# Side-chain swaps in a nanobody against a Geomicrobium regulator

The target was a transcriptional regulatory protein from Geomicrobium.

Target sequence: MIRVLICEDDFRVANVHESLVGQFSSFKCVGKATNVQTMMDQINEQDIDLILLDLYLPDGLGVEQIMNVKAAAPNVDIIVITASDERDHVQQAIRYGVYDYIIKSHSFERLEQSLANYVSYFNLMNRSAPFDQEHIDQLLERSLKPESSDFSDLPKGIDGMTLQHVQQLLKAMAEGVTAEEMGENLGASRTTARRYLEYLIQLERAVAMPVYGVVGRPERKYFLK

Starting nanobody sequence: QVQLVESGGGLVQAGGSLRLSCAASGSTFGYQVMGWYRQAPGKQRELVAAIVDDGIIDYADSVKGRFTISRDNAKNTVYLQMNSLKPGDTAVYYCNLFLLESGLTEDYWGQGTQVTVSS

Predicted structure:
């Protein structure tokens, strides 16, 4: 169980991030903080494994805040989620050793992918057995794949049997499929089908492309990778 | 493009109850946080309660145990059940819809409804 602290100045954004974290059985949100003082208080009051950190907190130091967090809790991992795309912020955060840096203008699917990869990273980092070279190589790839099991550590709302079914249907439909078509084949809503299809893209098992048809706007079609 | 229609305010005696509702119409996309805020004369607007699509709820400390927020996703409507009302709850109550999609935020407010609690 990975204990997550969410640090975001707008509590509504923090609540959405809590919802996203809650889709994963491996994570537990143990707190939310809207400013640095509250964040640091919670770091000192409880055990935290991962912090989702916005660099723009009202009493914060920007990217330098990462160093203060790591000084207070040396074993904590940090995923930065921020509006900043400034070169210096990205470079400094990487050099300070954050697990990931996510620019808010990108989709929530990017955050979901980071969390899924982090589960595998966390489990590998916290093994009691010695590391071999293969373990070290996996840790250093930064984009670890989840452990191969369709029924463990899946996000909430993703069922392993349904995910396998979606993959099989994509394989059978070489011309690609829209989310609506996949929903019809699953007996599910377009929204449900899209959730599975976009998750397969996050896992790099599918791709989506615009397909220009005879009328209207291009359709988003999904293909097995 | 989003419109919020509030109802349910009024005058009530201390210890009484009111139920506010706020219906959202128009196209929405992304994650939604709906909620209620209040503003008493001479004070800043403050959170009362907020609810995310999947049921995560925040309450202000001053209303915990007395107020209940709920949401009907099919009607795109949020409710605030206010029990055990106190004169200090007197304020204009505003409905809020916050939309969040891929770093884009939109923030919509209702016109406000007066709640007056007499002693």
């Amino acid at each position: 169980m990975i204990r997550v602290l969410i640090c975001e100045d707008d509590f509504r954004v923090a609540n959405v991030h809590e919802s996203l974290v809650g889709q994963f059985s491996s994570f537990k949100c143990v707190g939310k903080a809207t400013n640095v003082q509250t964040m640091m208080d919670q770091i000192n009051e409880q055990d935290i494994d991962l912090i989702l950190l916005d660099l723009y907190l009202p009493d914060g130091l920007g990217v330098e805040q990462i160093m203060n967090v790591k000084a207070a809790a040396p074993n904590v991992d940090i995923i930065v989620i921020t509006a900043s795309d400034e070169r210096d912020h990205v470079q400094q955060a990487i050099r300070y050793g954050v697990y990931d840096y996510i620019i808010k203008s990108h989709s929530f699917e990017r955050l979901e992918q980071s969390l899924a990869n982090y589960v595998s990273y966390f489990n590998l980092m916290n093994r009691s057995a010695p590391f071999d070279q293969e373990h070290i190589d996996q840790l250093l790839e930064r984009s670890l794949k989840p452990e191969s099991s369709d029924f463990s550590d899946l996000p909430k709302g993703i069922d392993g049997m349904t995910l396998q079914h979606v993959q099989q249907l994509l394989k059978a439909m070489a011309e690609g499929v829209t989310a609506e078509e996949m929903g019809e084949n699953l007996g599910a809503s377009r929204t449900t089908a899209r959730r599975y299809l976009e998750y397969l893209i996050q896992l790099e098992r599918a791709v989506a492309m615009p397909v220009y048809g005879v009328v209207g706007r291009p359709e988003r079609k999904y293909f097995l990778k | 493009q989003v419109q919020l229609v509030e109802s349910g305010g009024g005058l009530v005696q201390a210890g009484g109850s009111l139920r506010l509702s706020c219906a959202a119409s128009g196209s929405t996309f992304g994650y939604q946080v709906m909620g209620w805020y209040r503003q008493a004369p001479g004070k800043q607007r403050e959170l009362v309660a907020a609810i995310v699509d999947d049921g995560i709820i925040d309450y202000a400390d001053s209303v915990k145990g007395r107020f209940t927020i709920s949401r009907d996703n099919a009607k795109n409507t949020v409710y605030l059940q206010m029990n055990s009302l106190k004169p200090g709850d007197t304020a204009v109550y505003y409905c809020n819809l916050f939309l969040l999609e891929s770093g884009l935020t939109e923030d919509y407010w209702g016109q406000g409804t007066q709640v007056t609690v007499s002693s």

All structures and binding effects described here were computed, and only experiments could confirm them.

## Step 1: D58Y, L100I and S102V

Scoring of D58Y, L100I and S102V against the target placed the variant far below the starting design in predicted binding. In the binder's CDR2, D58 had formed a hydrogen bond with target N15 and a salt bridge with target K32. In CDR3, L100 had rested against target V13, V16 and F108, while S102 skimmed target residues 104 to 108. The variant could not be placed reliably, so no single swap could be blamed.

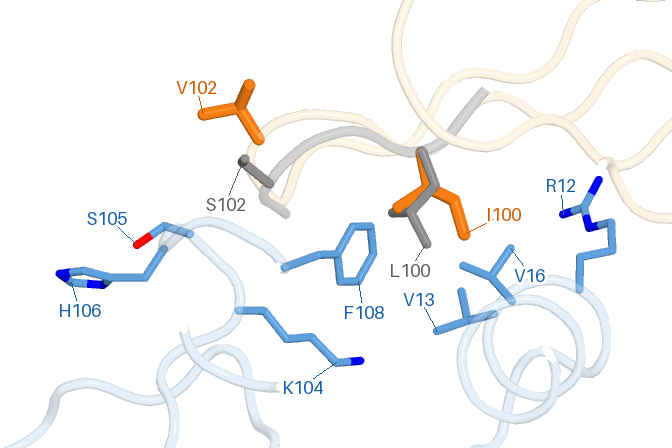
L100I and S102V are overlaid on the earlier pose, with old side chains gray, new ones orange and target residues, including V13, V16 and F108, blue. Each close-up shows one of several predicted models, with close polar atoms joined by dashes; a bond that most other predictions lack is treated as absent in the text.

## Step 2: D58T, F98E and L100A

The combination of D58T, F98E and L100A registered as a large predicted regression from the running best, still the starting design. Binder F98 and L100 had together covered target R12, V13, V16 and F108. Replacing an aromatic ring with a charge and shortening the leucine plausibly removed hydrophobic cover, although no dependable binding geometry emerged to check this.

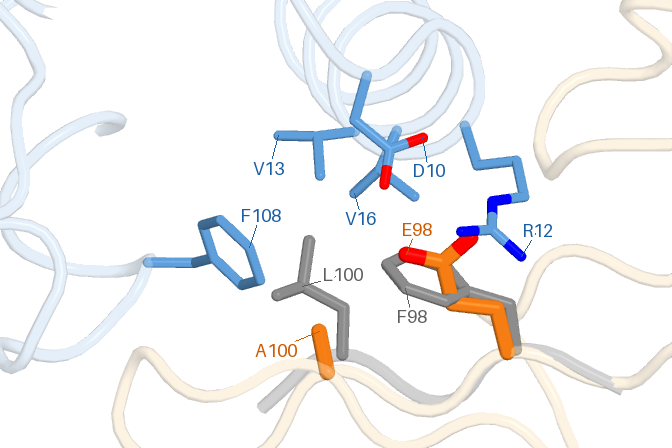
F98E and L100A are overlaid on the earlier pose beside target R12, V13, V16 and F108.

## Step 3: V52T, D53A and S102G

Once V52T, D53A and S102G were made, the modelled interaction was strengthened, and all three were carried forward. Binder T52 lay against target N15 as valine had, position 53 still lacked a lasting contact, and G102 only grazed target K104, S105 and H106. Elsewhere, binder D58 gained contact with target F11, and binder N96 lost its hydrogen bond to target R12. These small changes did not explain the gain or single out a swap.

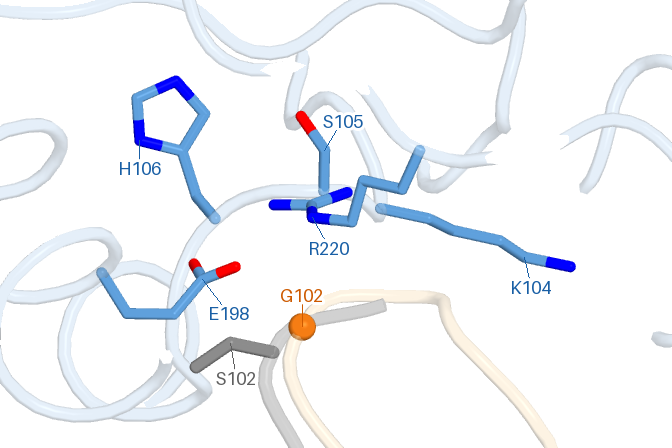
S102G is shown near target K104, S105 and H106, with the old binder overlaid on the new pose.

## Step 4: D58T

D58T alone was worth a look, because it improved predicted binding and became part of the running best. Both aspartate and threonine touched target F11 and hydrogen-bonded to target N15. Threonine probably suited the site because it kept a polar group while offering a methyl, and no charge, near the aromatic ring. Its benefit had been hidden among the other swaps of step 2.

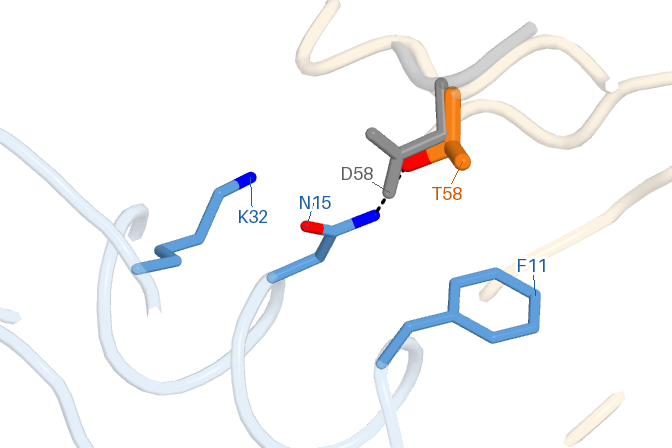
D58T is shown with target F11, N15 and K32.

## Step 5: I56Y

The prediction for I56Y placed it far below the running best. This CDR2 isoleucine had sat against N15, E18 and S19 on a target helix. Tyrosine kept the latter two contacts but lost N15, and the binder shifted, suggesting that the large ring did not fit where the compact, branched side chain had.

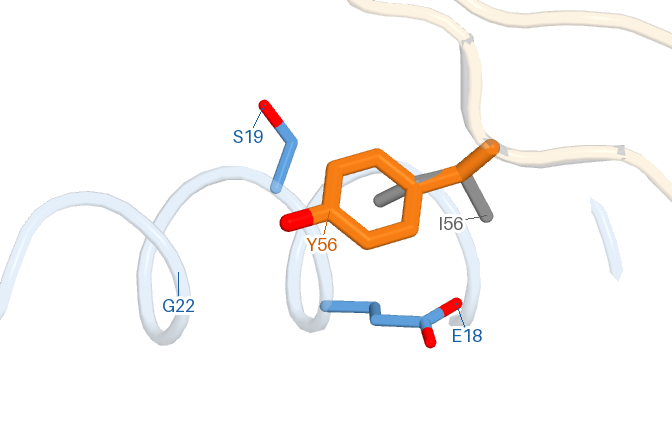
I56Y is shown near target E18, S19 and G22, with the old binder overlaid on the new pose.

## Step 6: D54S

D54S came out as a regression in computed binding. In CDR2, aspartate had both hydrogen-bonded to target S19 and nestled against it, whereas serine retained only the bond. The smaller contact surface, or perhaps the missing charge, may have accounted for the decline.

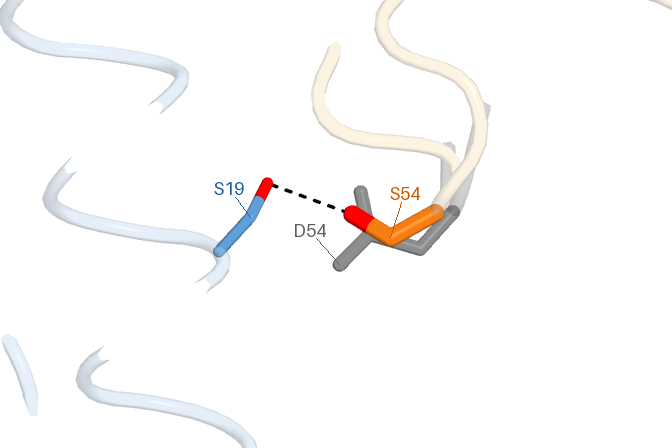
D54S is shown beside target S19.

## Step 7: T58I

With T58I in place, the predicted interaction was severely undermined. Binder T58 had contacted target F11 and hydrogen-bonded to target N15, but the isoleucine variant yielded no trustworthy arrangement. Isoleucine is branched like threonine, though larger and without a hydroxyl. Together with step 4, this suggested a need for a small side chain able to bond to N15.

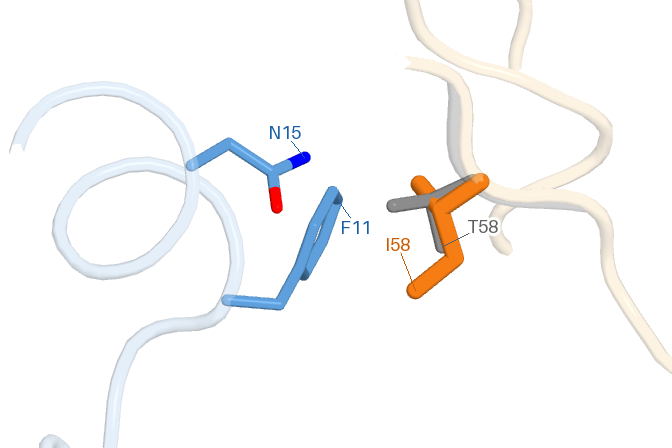
T58I is overlaid on the earlier pose next to target F11 and N15.

## Step 8: Y31R

Y31R merited attention, because it left predicted binding about where it was. In CDR1, arginine preserved tyrosine's contacts with target V16, L20 and F108, presumably through its long hydrocarbon stem, and added a salt bridge to target E112. The cost of drawing water away from the charges may have offset that addition. The running best kept tyrosine.

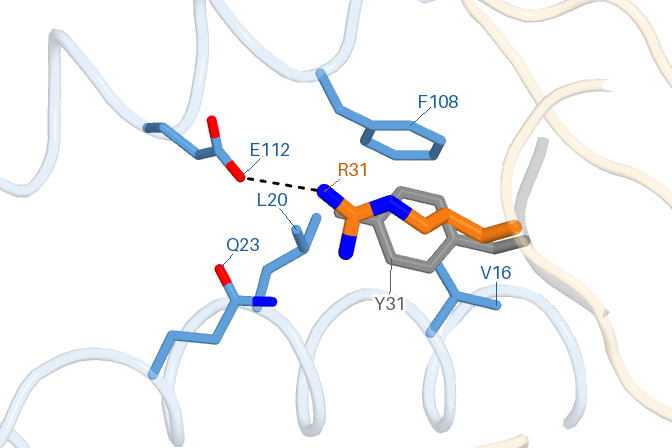
Y31R is shown with target V16, L20, F108 and E112.

## Step 9: V33G, N96D and D107Y

Scoring of V33G, N96D and D107Y put the variant far below the running best in predicted binding. All three binder positions had faced target R12: V33 leaned on it, N96 brushed it and D107 formed a salt bridge with it. The variant's placement was too uncertain to interpret. Dismantling the arginine's surroundings was a likely cause, but the swaps' separate effects were unknown.

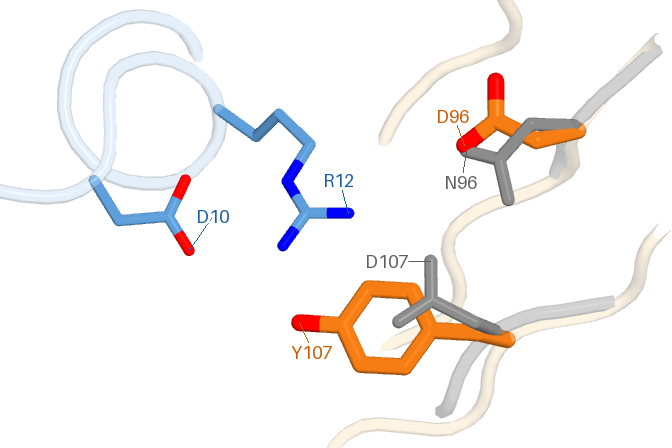
D107Y and N96D are overlaid on the earlier pose near target D10 and R12.

## Step 10: T105S

T105S registered as a predicted improvement and was carried forward. Neither side chain at this CDR3 position made a persistent target contact. Nearby, however, binder E101 gained contact with target S107, and binder G103 moved its backbone hydrogen bond from the backbone of target K104 to that of target S105. Removing a methyl may have helped indirectly, by letting the loop settle differently.

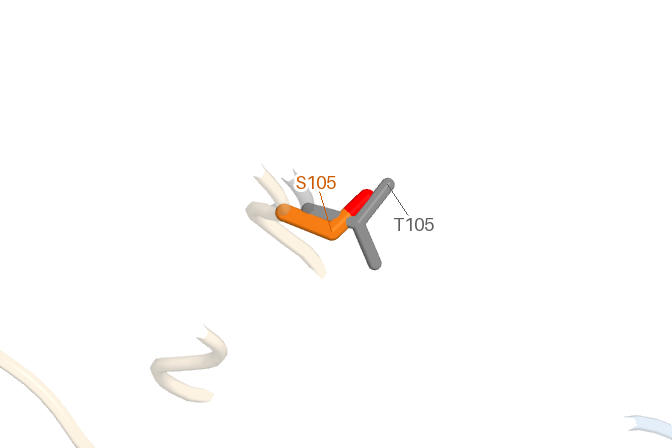
T105S is shown with the old binder overlaid on the new pose and no target residue near enough to draw.

## Step 11: Y31L

Once Y31L was made, the modelled interaction was greatly weakened. Leucine still met target V16, L20 and F108, but lacked the contact tyrosine by then made with target S19. The binder shifted, its E101 lost contact with target S107 and a hydrogen bond to the target F108 backbone, and its G103 returned to target K104. Since arginine had been tolerated, reach and a polar tip seemed to matter alongside hydrophobic surface.

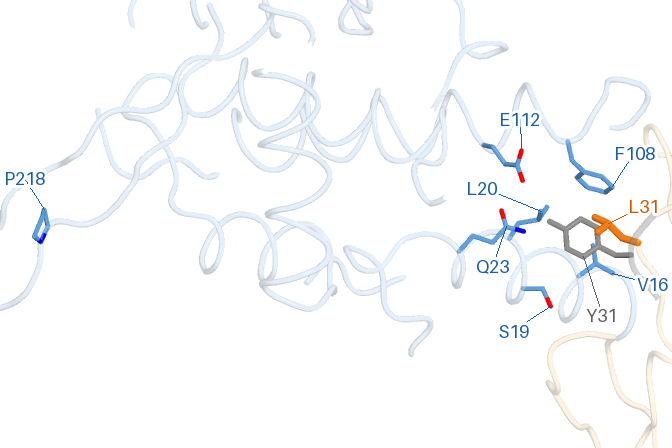
Y31L is shown with target V16, S19, L20 and F108.

## Step 12: G102Y

G102Y was worth examining, because it impaired predicted binding. Where glycine had made only glancing contact, tyrosine hydrogen-bonded to target H17 and pressed against target H17, I81, K104, H106, S107 and F108. Yet binder Y31 lost target S19, and binder G103 again switched from target S105 to K104. Accommodating the ring apparently cost more than its new contacts returned.

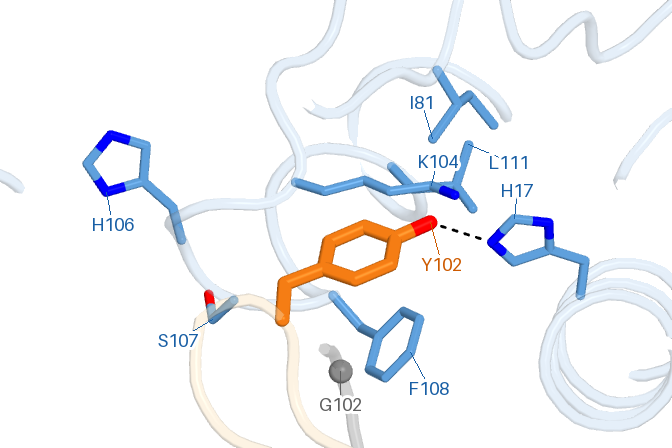
G102Y is shown among target H17, I81, K104, H106, S107 and F108.

## Step 13: T28I, F98E and L100Y

The prediction for T28I, F98E and L100Y placed them far below the running best. Binder T28 had scarcely reached target Y212, whereas F98 and L100 had covered the patch around target V13. No credible complex emerged. As in step 2, disturbing positions 98 and 100 was a plausible cause, though neither was isolated.

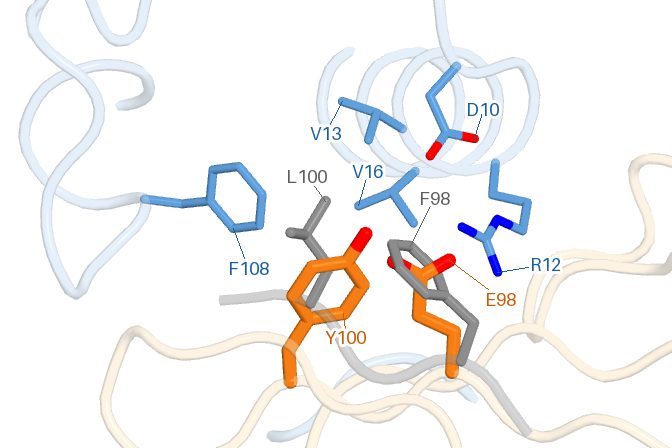
L100Y and F98E are overlaid on the earlier pose beside target R12, V13, V16 and F108.

## Step 14: F98Y

F98Y amounted to essentially no change in computed binding, and phenylalanine was retained. Tyrosine stayed against target R12 but gave up the contact with target V13. An aromatic face beside the arginine may therefore have been the more important feature.

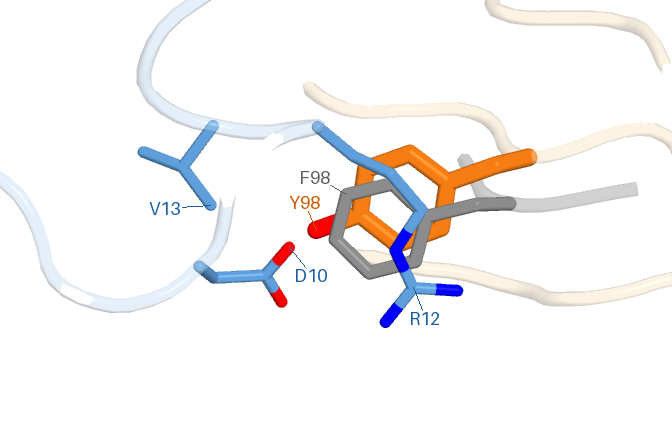
F98Y is shown with target D10, R12 and V13.

## Step 15: L104K

With L104K made, the predicted interaction remained about that of the running best, and the swap was not kept. Binder L104 had lightly brushed target S105 and H106, and lysine brushed only the former. Such a peripheral position probably left the charge exposed to water.

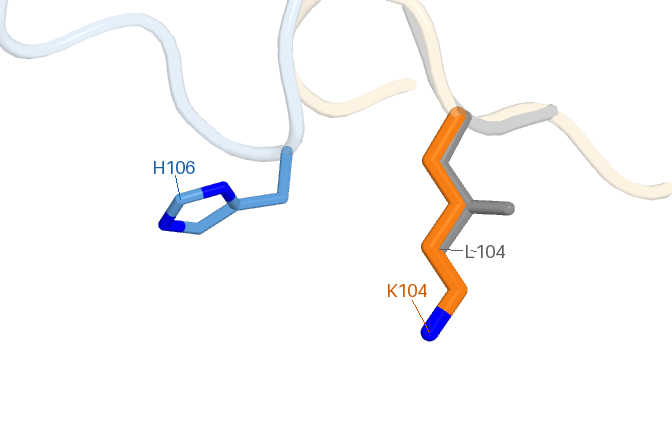
L104K is shown beside target H106.

## The resulting design

The best design was that of step 10, carrying V52T, D53A, D58T, S102G and T105S. Its predicted binding was far better than that of the start, and its interface was modelled with confidence.

Final nanobody sequence: QVQLVESGGGLVQAGGSLRLSCAASGSTFGYQVMGWYRQAPGKQRELVAAITADGIITYADSVKGRFTISRDNAKNTVYLQMNSLKPGDTAVYYCNLFLLEGGLSEDYWGQGTQVTVSS

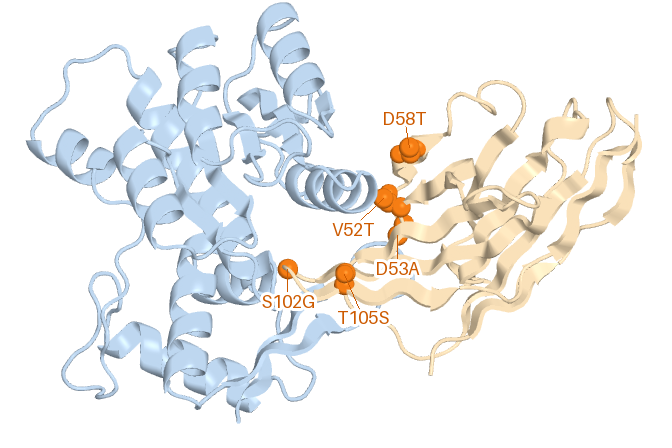
The final complex shows the target in pale blue and the binder in pale orange, with side chains that differ from the start as orange spheres.

## What the target asked of a binder

Along the target helix bearing F11, N15 and S19, the predictions favored compact CDR2 side chains: a small, neutral hydrogen-bonding residue at binder position 58, isoleucine over tyrosine at 56, and aspartate over serine at 54. Binder L47 and A50 also covered target F11. Target R12 was met by the binder's nonpolar V33, acidic D107 and an aromatic ring at 98.

The hydrophobic patch of target V13, V16, L20 and F108 was best served by binder L100 and a long, polar-tipped residue at 31. Binder Q32 added a hydrogen bond to target Y212, and binder E101 a salt bridge to target R220. In CDR3, the models favored small residues at 102 and 105, with the G103 backbone bonded to target S105.

The predictions disfavored bulky rings at binder positions 56 and 102, isoleucine at 58, leucine at 31, and combined swaps that disturbed F98 and L100 or the partners of target R12. Preserving the overall fit appeared to count for more than adding contacts.